# Design review of a minibinder against a plasmid stabilization system protein

The target is a plasmid stabilization system protein from Actinomycetota, possibly a single domain of it. Its binding site is mostly helical, with one strand contributing, and combines nonpolar side chains with several charged ones.

Target sequence: MSDAYKIAFTAPARRALRRLPEKVATAAVEFLYGSLAANPHRVGKPLQLQLAGPYSARRGDYRIIYRIDTDNHRVEIVAIEHRADAYRPRG

Starting binder, 86 residues: PMDEELFEELRKEISELHKKAEEKKGDSMKELYEMAKEYVKELKKRGIAFEAVQKAGESLEEEWKGHPGWTLFVIMMIFILEFLDQ

The predicted pose of the binder on its target:
């Protein structure tokens, strides 16, 4: 099987992990290091029609926004959104 | 042999941190994040190389694979390595 992509987190994504309920955070990490790392192009979809634009993968109550760096075999996690946290901004 | 002793020391420290994280399971990752941040401050004071911490963590991650605590351990290492890389 192909090599799994390496996973890296932006500072905002890391802060999002801190705020997640433990069960959601663990589910997200299992997905990131499992299915997403194995095939990041398959498990999500481009947010836009850009060739190198961000991808979005939805998993029940949470959504992962990420960028794929094919040249370095690396995925950068940009955002982790939880439905309970992502309802509407204040103001 | 300094590298071997450092490697085992780091494995022990990271394993102990993980055990503390398991004892303090809560509703969010906030406590885990703060524990990782404090550990990184200590590592930086000691001048520990990113690669040494990474290798110790990978060794433990392999050891924990398939066990109930693996995912929490991975999250802890995410915080540690990302802070060290800054």
């Amino acid at each position: 099987m192909s090599d799994a992509y390496k996973i890296a987190f932006t500072a905002p994504a890391r802060r999002a992990l801190r705020r997640l309920p433990e069960k959601v955070a663990t589910a997200a990490v299992e997905f990131l290091y499992g299915s997403l790392a194995a095939n990041p192009h398959r498990v999500g979809k481009p947010l836009q029609l850009q060739l190198a634009g961000p991808y979005s993968a939805r998993r029940g109550d949470y959504r992962i926004i990420y960028r794929i760096d094919t040249d370095n075999h690396r995925v950068e996690i940009v955002a982790i959104e939880h439905r309970a946290d992502a309802y509407r901004p204040r103001g | 042999p300094m590298d071997e002793e450092l490697f085992e020391e780091l494995r022990k420290e990271i394993s102990e941190l993980h055990k503390k994280a398991e004892e303090k399971k809560g509703d969010s990752m906030k406590e885990l994040y703060e524990m990782a941040k404090e550990y990184v401050k200590e590592l930086k004071k000691r001048g520990i190389a990113f690669e040494a911490v990474q290798k110790a963590g990978e060794s433990l991650e392999e050891e924990w694979k398939g066990h109930p605590g693996w995912t929490l351990f991975v999250i802890m290492m995410i915080f540690i390595l990302e802070f060290l890389d800054q």

All structures and outcomes here are computed rather than measured, so each statement about binding is a prediction from a modeled interface.

At the start, the binder's fourth helix lays Trp70, Thr71, Val74, Ile75, Ile78, Phe79 and Glu82 along the site, while its second helix adds Met29 and Tyr33. Each variant edits the current lead, meaning the best binder so far, and is compared with it.

Variant 1. Met29Leu is predicted to be harmless, with no real gain. In the second helix, methionine touches target Leu17, Arg18, Glu22 and Ala25 and forms backbone hydrogen bonds with target Arg18 and Leu20. The shorter, branched leucine keeps only the Glu22 contact, which suggests that the others contribute little. The starting design remains the current lead.

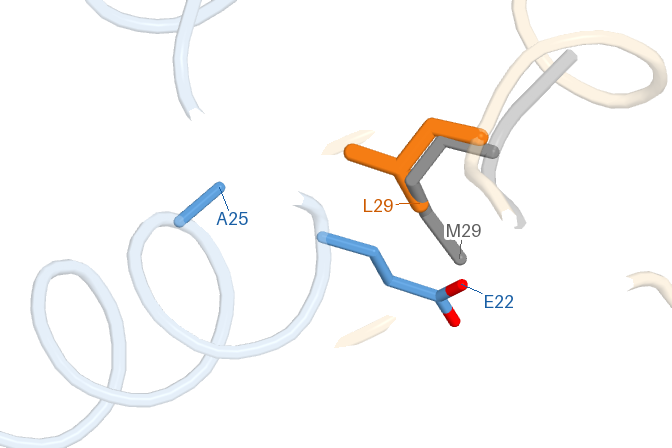
Met29Leu near target Glu22 and Ala25, with the old binder laid onto the new pose, the old side chain gray, the new one orange and target residues blue. Throughout, dashed lines are the polar contacts of just the one model drawn; only those that persist from model to model count as bonds in the text.

Variant 2. Ile78His is predicted to be harmful and is dropped. This fourth-helix isoleucine rests against target Phe9, whereas the histidine variant cannot be placed reliably on the target. A polar ring is probably a poor substitute for an aliphatic side chain on this nonpolar surface.

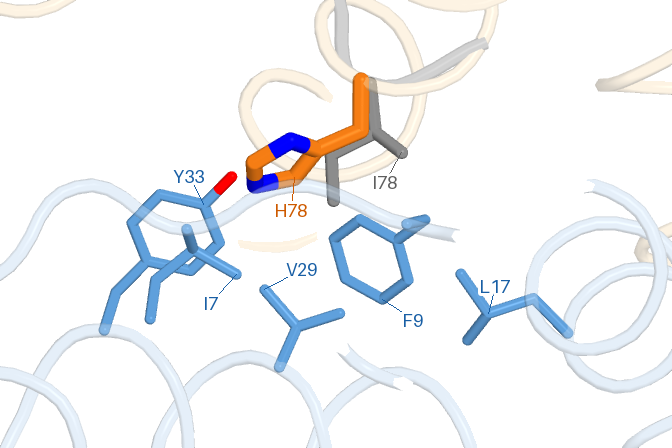
Ile78His overlaid on the earlier pose, among target Ile7, Phe9, Leu17, Val29 and Tyr33.

Variant 3. The prediction for Ile75Gln is that it is harmful. Isoleucine, a turn before position 78, lies against target Ala25, Thr26 and Val29, and with glutamine no dependable bound arrangement emerges. The likely cost is burying an amide where it has few hydrogen-bond partners. Ile75 stays.

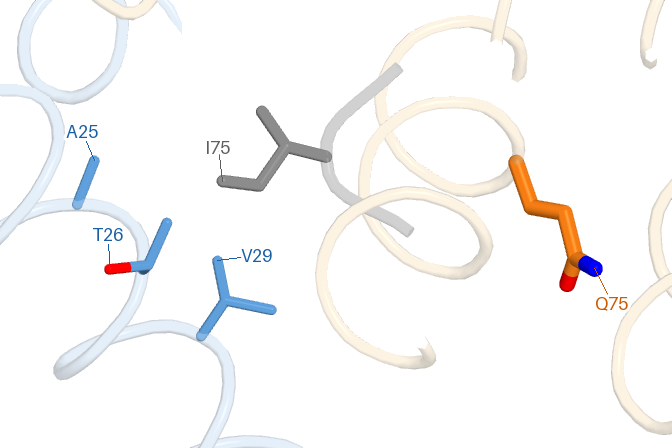
Ile75Gln on the earlier pose, beside target Ala25, Thr26 and Val29.

Variant 4. Lys30Glu, a charge reversal in the second helix, is predicted to be harmful. Lysine only grazes target Arg18. An acid might seem a better neighbor for arginine, yet the variant's placement is uncertain. So faint a starting contact does not explain the loss, and the edit is left out.

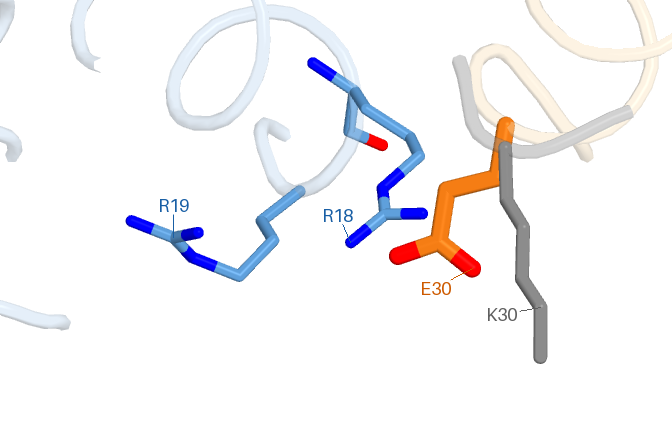
Lys30Glu superimposed on the earlier pose, with target Arg18 and Arg19.

Variant 5. Ala49Pro is predicted to be harmful and is not kept. This loop alanine has no lasting contact with the target, but with proline the binder lacks a well-defined docking position. Proline restricts the backbone and may disturb the neighboring helices, although the contacts cannot confirm this.

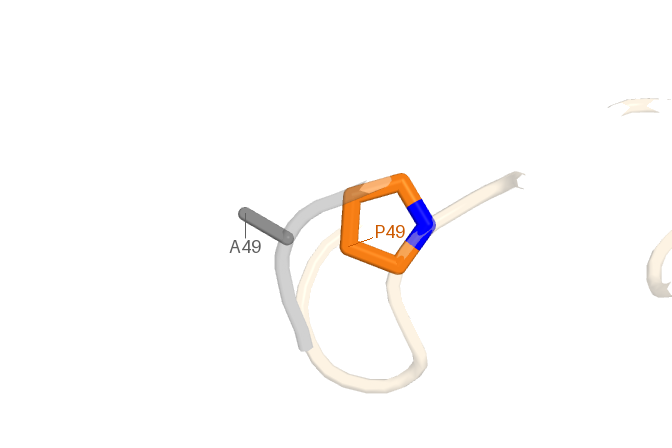
Ala49Pro, with no target residue close enough to be drawn.

Variant 6. Lys25Leu is predicted to be harmless, ranking about level with the current lead. Neither side chain engages the target consistently from this loop, so the positive charge appears dispensable. With nothing gained, the edit is not carried forward.

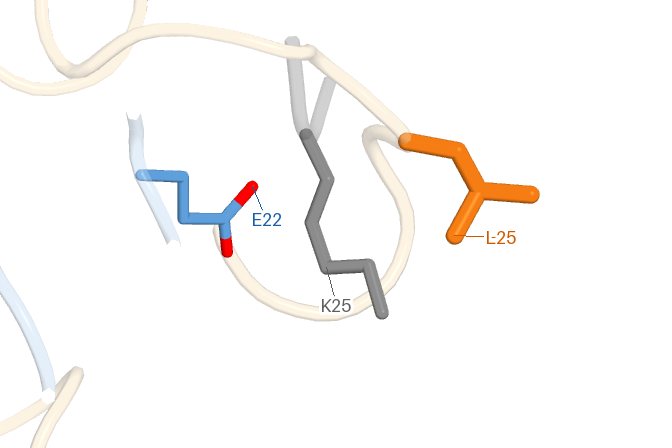
Lys25Leu, shown with target Glu22.

Variant 7. For Asp27Leu, the predicted effect is harmful. The loop aspartate brushes target Leu20, Pro21 and Glu22, and the leucine variant has no trustworthy bound model. Aspartate often stabilizes turns and helix starts, so its value may lie in shaping the binder's backbone. Asp27 is retained.

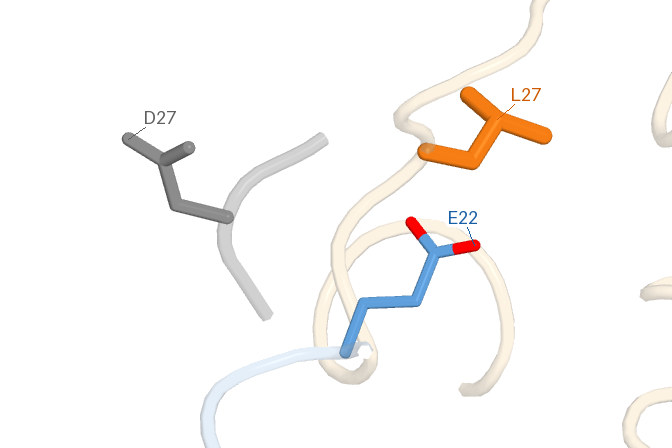
Asp27Leu laid onto the earlier pose, near target Glu22.

Variant 8. Lys25His is predicted to be harmful and is set aside. The loop lysine makes no persistent target contact, yet histidine leaves the binder's position in doubt. Because leucine is tolerated here, losing the charge is not a sufficient reason, and the contacts offer no other.

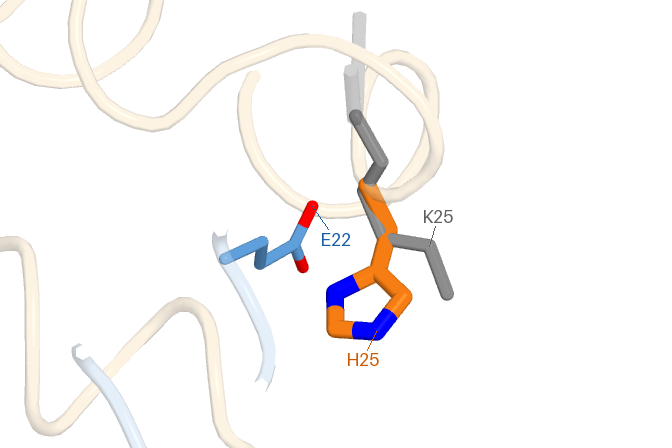
Lys25His on the earlier pose, with target Glu22.

Variant 9. Phe83Trp, near the end of the fourth helix, is predicted to be harmful. Phenylalanine has no stable target contact in this design, and the tryptophan variant gives no convincing complex. The larger ring may crowd its surroundings, but the contacts do not establish that. The starting design is still the current lead.

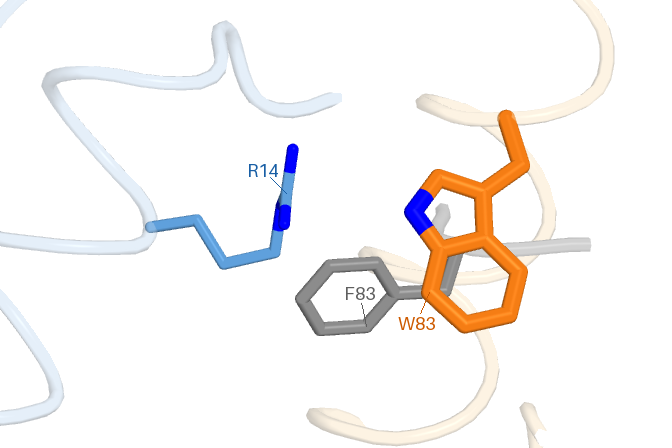
Phe83Trp overlaid on the earlier pose, beside target Arg14.

Variant 10. Trp70Phe is predicted to be very helpful and gives the new current lead. Both rings lie against target Tyr33 from the fourth helix, so the new contacts come elsewhere: binder Glu61 also reaches target Tyr33, while binder Phe50 and Leu81 meet target Arg14. The smaller ring plausibly preserves the aromatic contact while letting the third and fourth helices settle more closely along the site.

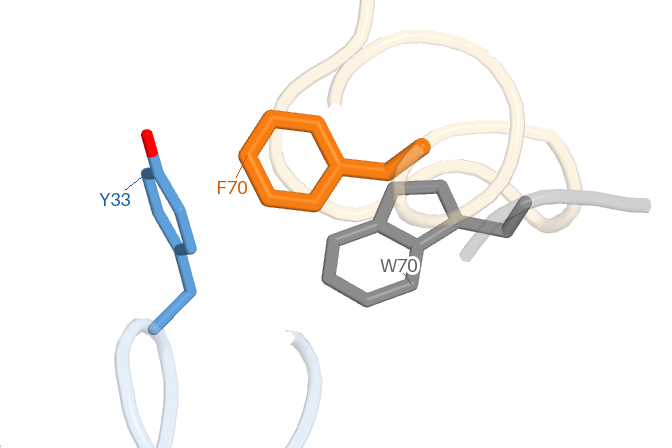
Trp70Phe next to target Tyr33.

Variant 11. Glu58Met is predicted to be severely harmful and is discarded. This third-helix glutamate holds no regular contact with the target, yet with methionine the complex cannot be modeled reliably. The contacts leave so large a loss unexplained, though an effect on the binder's own stability or charge is possible.

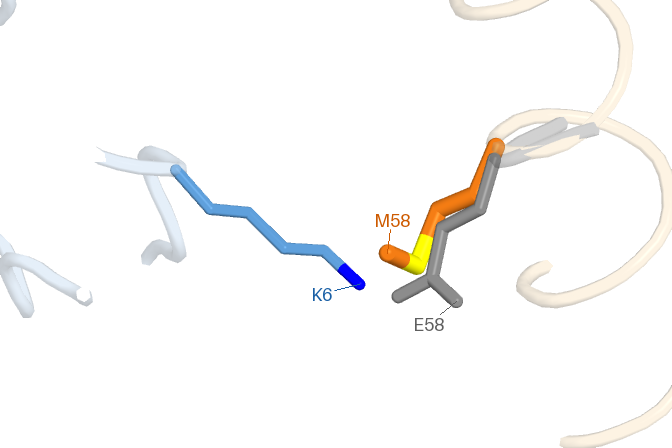
Glu58Met superimposed on the earlier pose, with target Lys6.

Variant 12. Met29Leu, now alongside Phe70, is predicted to be harmless but no improvement. In the current lead, methionine contacts only target Glu22. Leucine keeps that contact, and both it and binder Ser28 gain backbone hydrogen bonds to Glu22. These bonds may merely replace ones to water. Met29 stays.

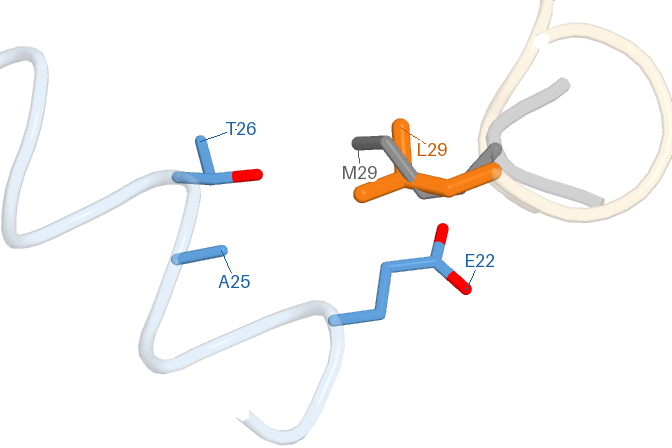
Met29Leu with target Glu22, Ala25 and Thr26.

Variant 13. Glu82Asp is predicted to be helpful, and it joins Phe70 in the current lead. Late in the fourth helix, glutamate touches target Arg14, Arg15 and Arg18 and forms a salt bridge with Arg18. Aspartate preserves all of this and adds a salt bridge with Arg15. Being one methylene shorter, it seems to hold its carboxylate where both arginines can share it.

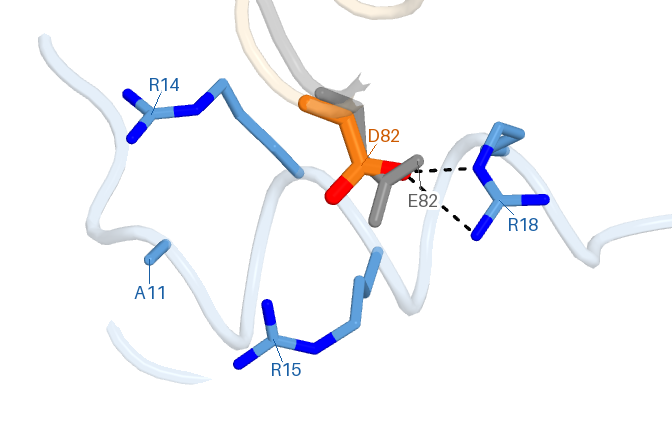
Glu82Asp among target Ala11, Arg14, Arg15 and Arg18.

Variant 14. Asp82Ser is predicted to be harmful by a wide margin. Aspartate lies against target Arg14 and pairs with the charges of Arg15 and Arg18, whereas the serine variant finds no credible position on the target. A small neutral hydroxyl cannot form salt bridges, which suggests that this arginine cluster needs a negative partner and that shortness alone is not enough. Asp82 is kept.

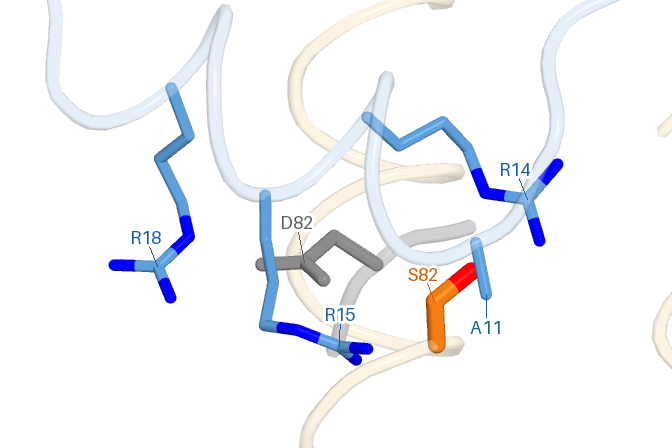
Asp82Ser on the earlier pose, with target Ala11, Arg14, Arg15 and Arg18.

Variant 15. Ile78Val is predicted to be harmless, leaving the ranking essentially unchanged. Valine reaches the same target residues as isoleucine does in the current lead: Phe9, Arg14 and Leu17. Taken with the histidine result, this suggests that aliphatic character matters more here than exact size. The edit is not adopted.

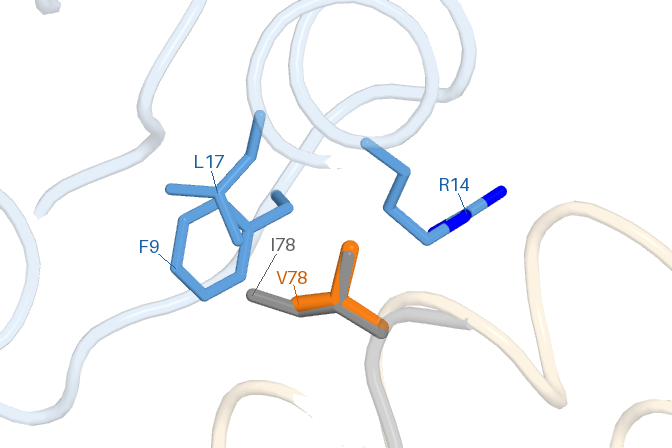
Ile78Val beside target Phe9, Arg14 and Leu17.

Variant 16. With Phe70 and Asp82 both present, Met29Leu is predicted to be harmless and about neutral. Leucine retains the contact with target Glu22 and adds a backbone hydrogen bond to it, while binder Asp82 loses its salt bridge with target Arg15. The changes may offset each other, or each may be small. The current lead stands.

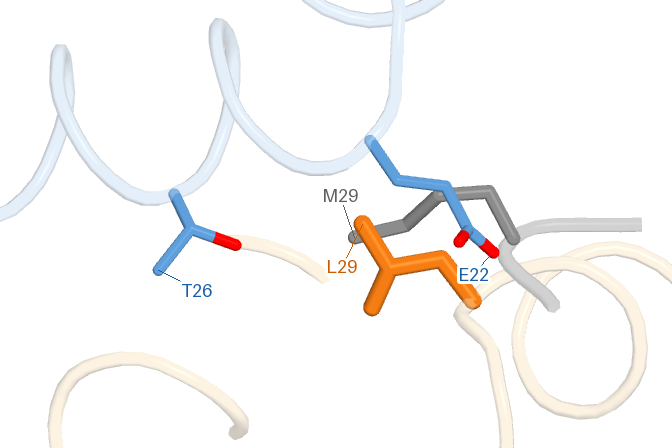
Met29Leu near target Glu22 and Thr26.

Variant 17. Ser28Tyr is predicted to be harmless, without a net benefit. The loop serine only skims target Glu22, while tyrosine lies against it and hydrogen-bonds to target Thr26. However, binder Asp27 comes close to the like-charged Glu22, and binder Asp82 loses contact with target Arg14. These costs may cancel the gains, and the edit is not taken up.

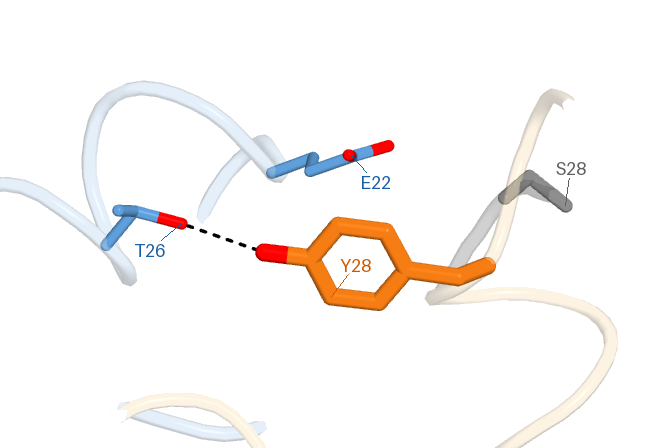
Ser28Tyr with target Glu22 and Thr26.

The best design overall is variant 13, which carries Trp70Phe + Glu82Asp. It ranks far above the start in predicted binding, and its interface is modeled with confidence.

Final binder: PMDEELFEELRKEISELHKKAEEKKGDSMKELYEMAKEYVKELKKRGIAFEAVQKAGESLEEEWKGHPGFTLFVIMMIFILDFLDQ

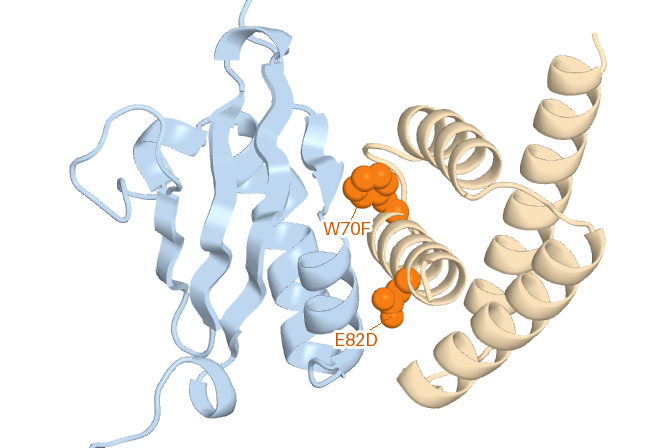
The whole final complex, with the target pale blue, the binder pale orange and the side chains of Trp70Phe + Glu82Asp as orange spheres.

For this target, the predictions favor a largely nonpolar face on the binder's fourth helix. Phenylalanine suits position 70, against target Tyr33, much better than tryptophan does. Binder Thr71, Val74 and Ile75 gather around target Val29, and position 78 takes isoleucine or valine against target Phe9 and Leu17. Polar replacements, namely glutamine at 75 and histidine at 78, are disfavored.

At the target's arginines, the predictions favor an acid at binder position 82, with aspartate ahead of glutamate and serine far behind aspartate. In the final model, binder Phe50, Leu81 and Asp85 meet target Arg14, the last through a salt bridge, while binder Tyr33, Phe79 and Phe83 flank target Arg18. Binder Glu61 hydrogen-bonds to target Tyr33. Most of these supporting positions are not varied, so their preferences remain open.

Added contacts near target Glu22, from binder positions 28 and 29, bring no clear predicted gain. Little or no target contact also does not make a position safe to edit: the predictions argue against Lys25His, Asp27Leu, Lys30Glu, Ala49Pro, Phe83Trp and especially Glu58Met.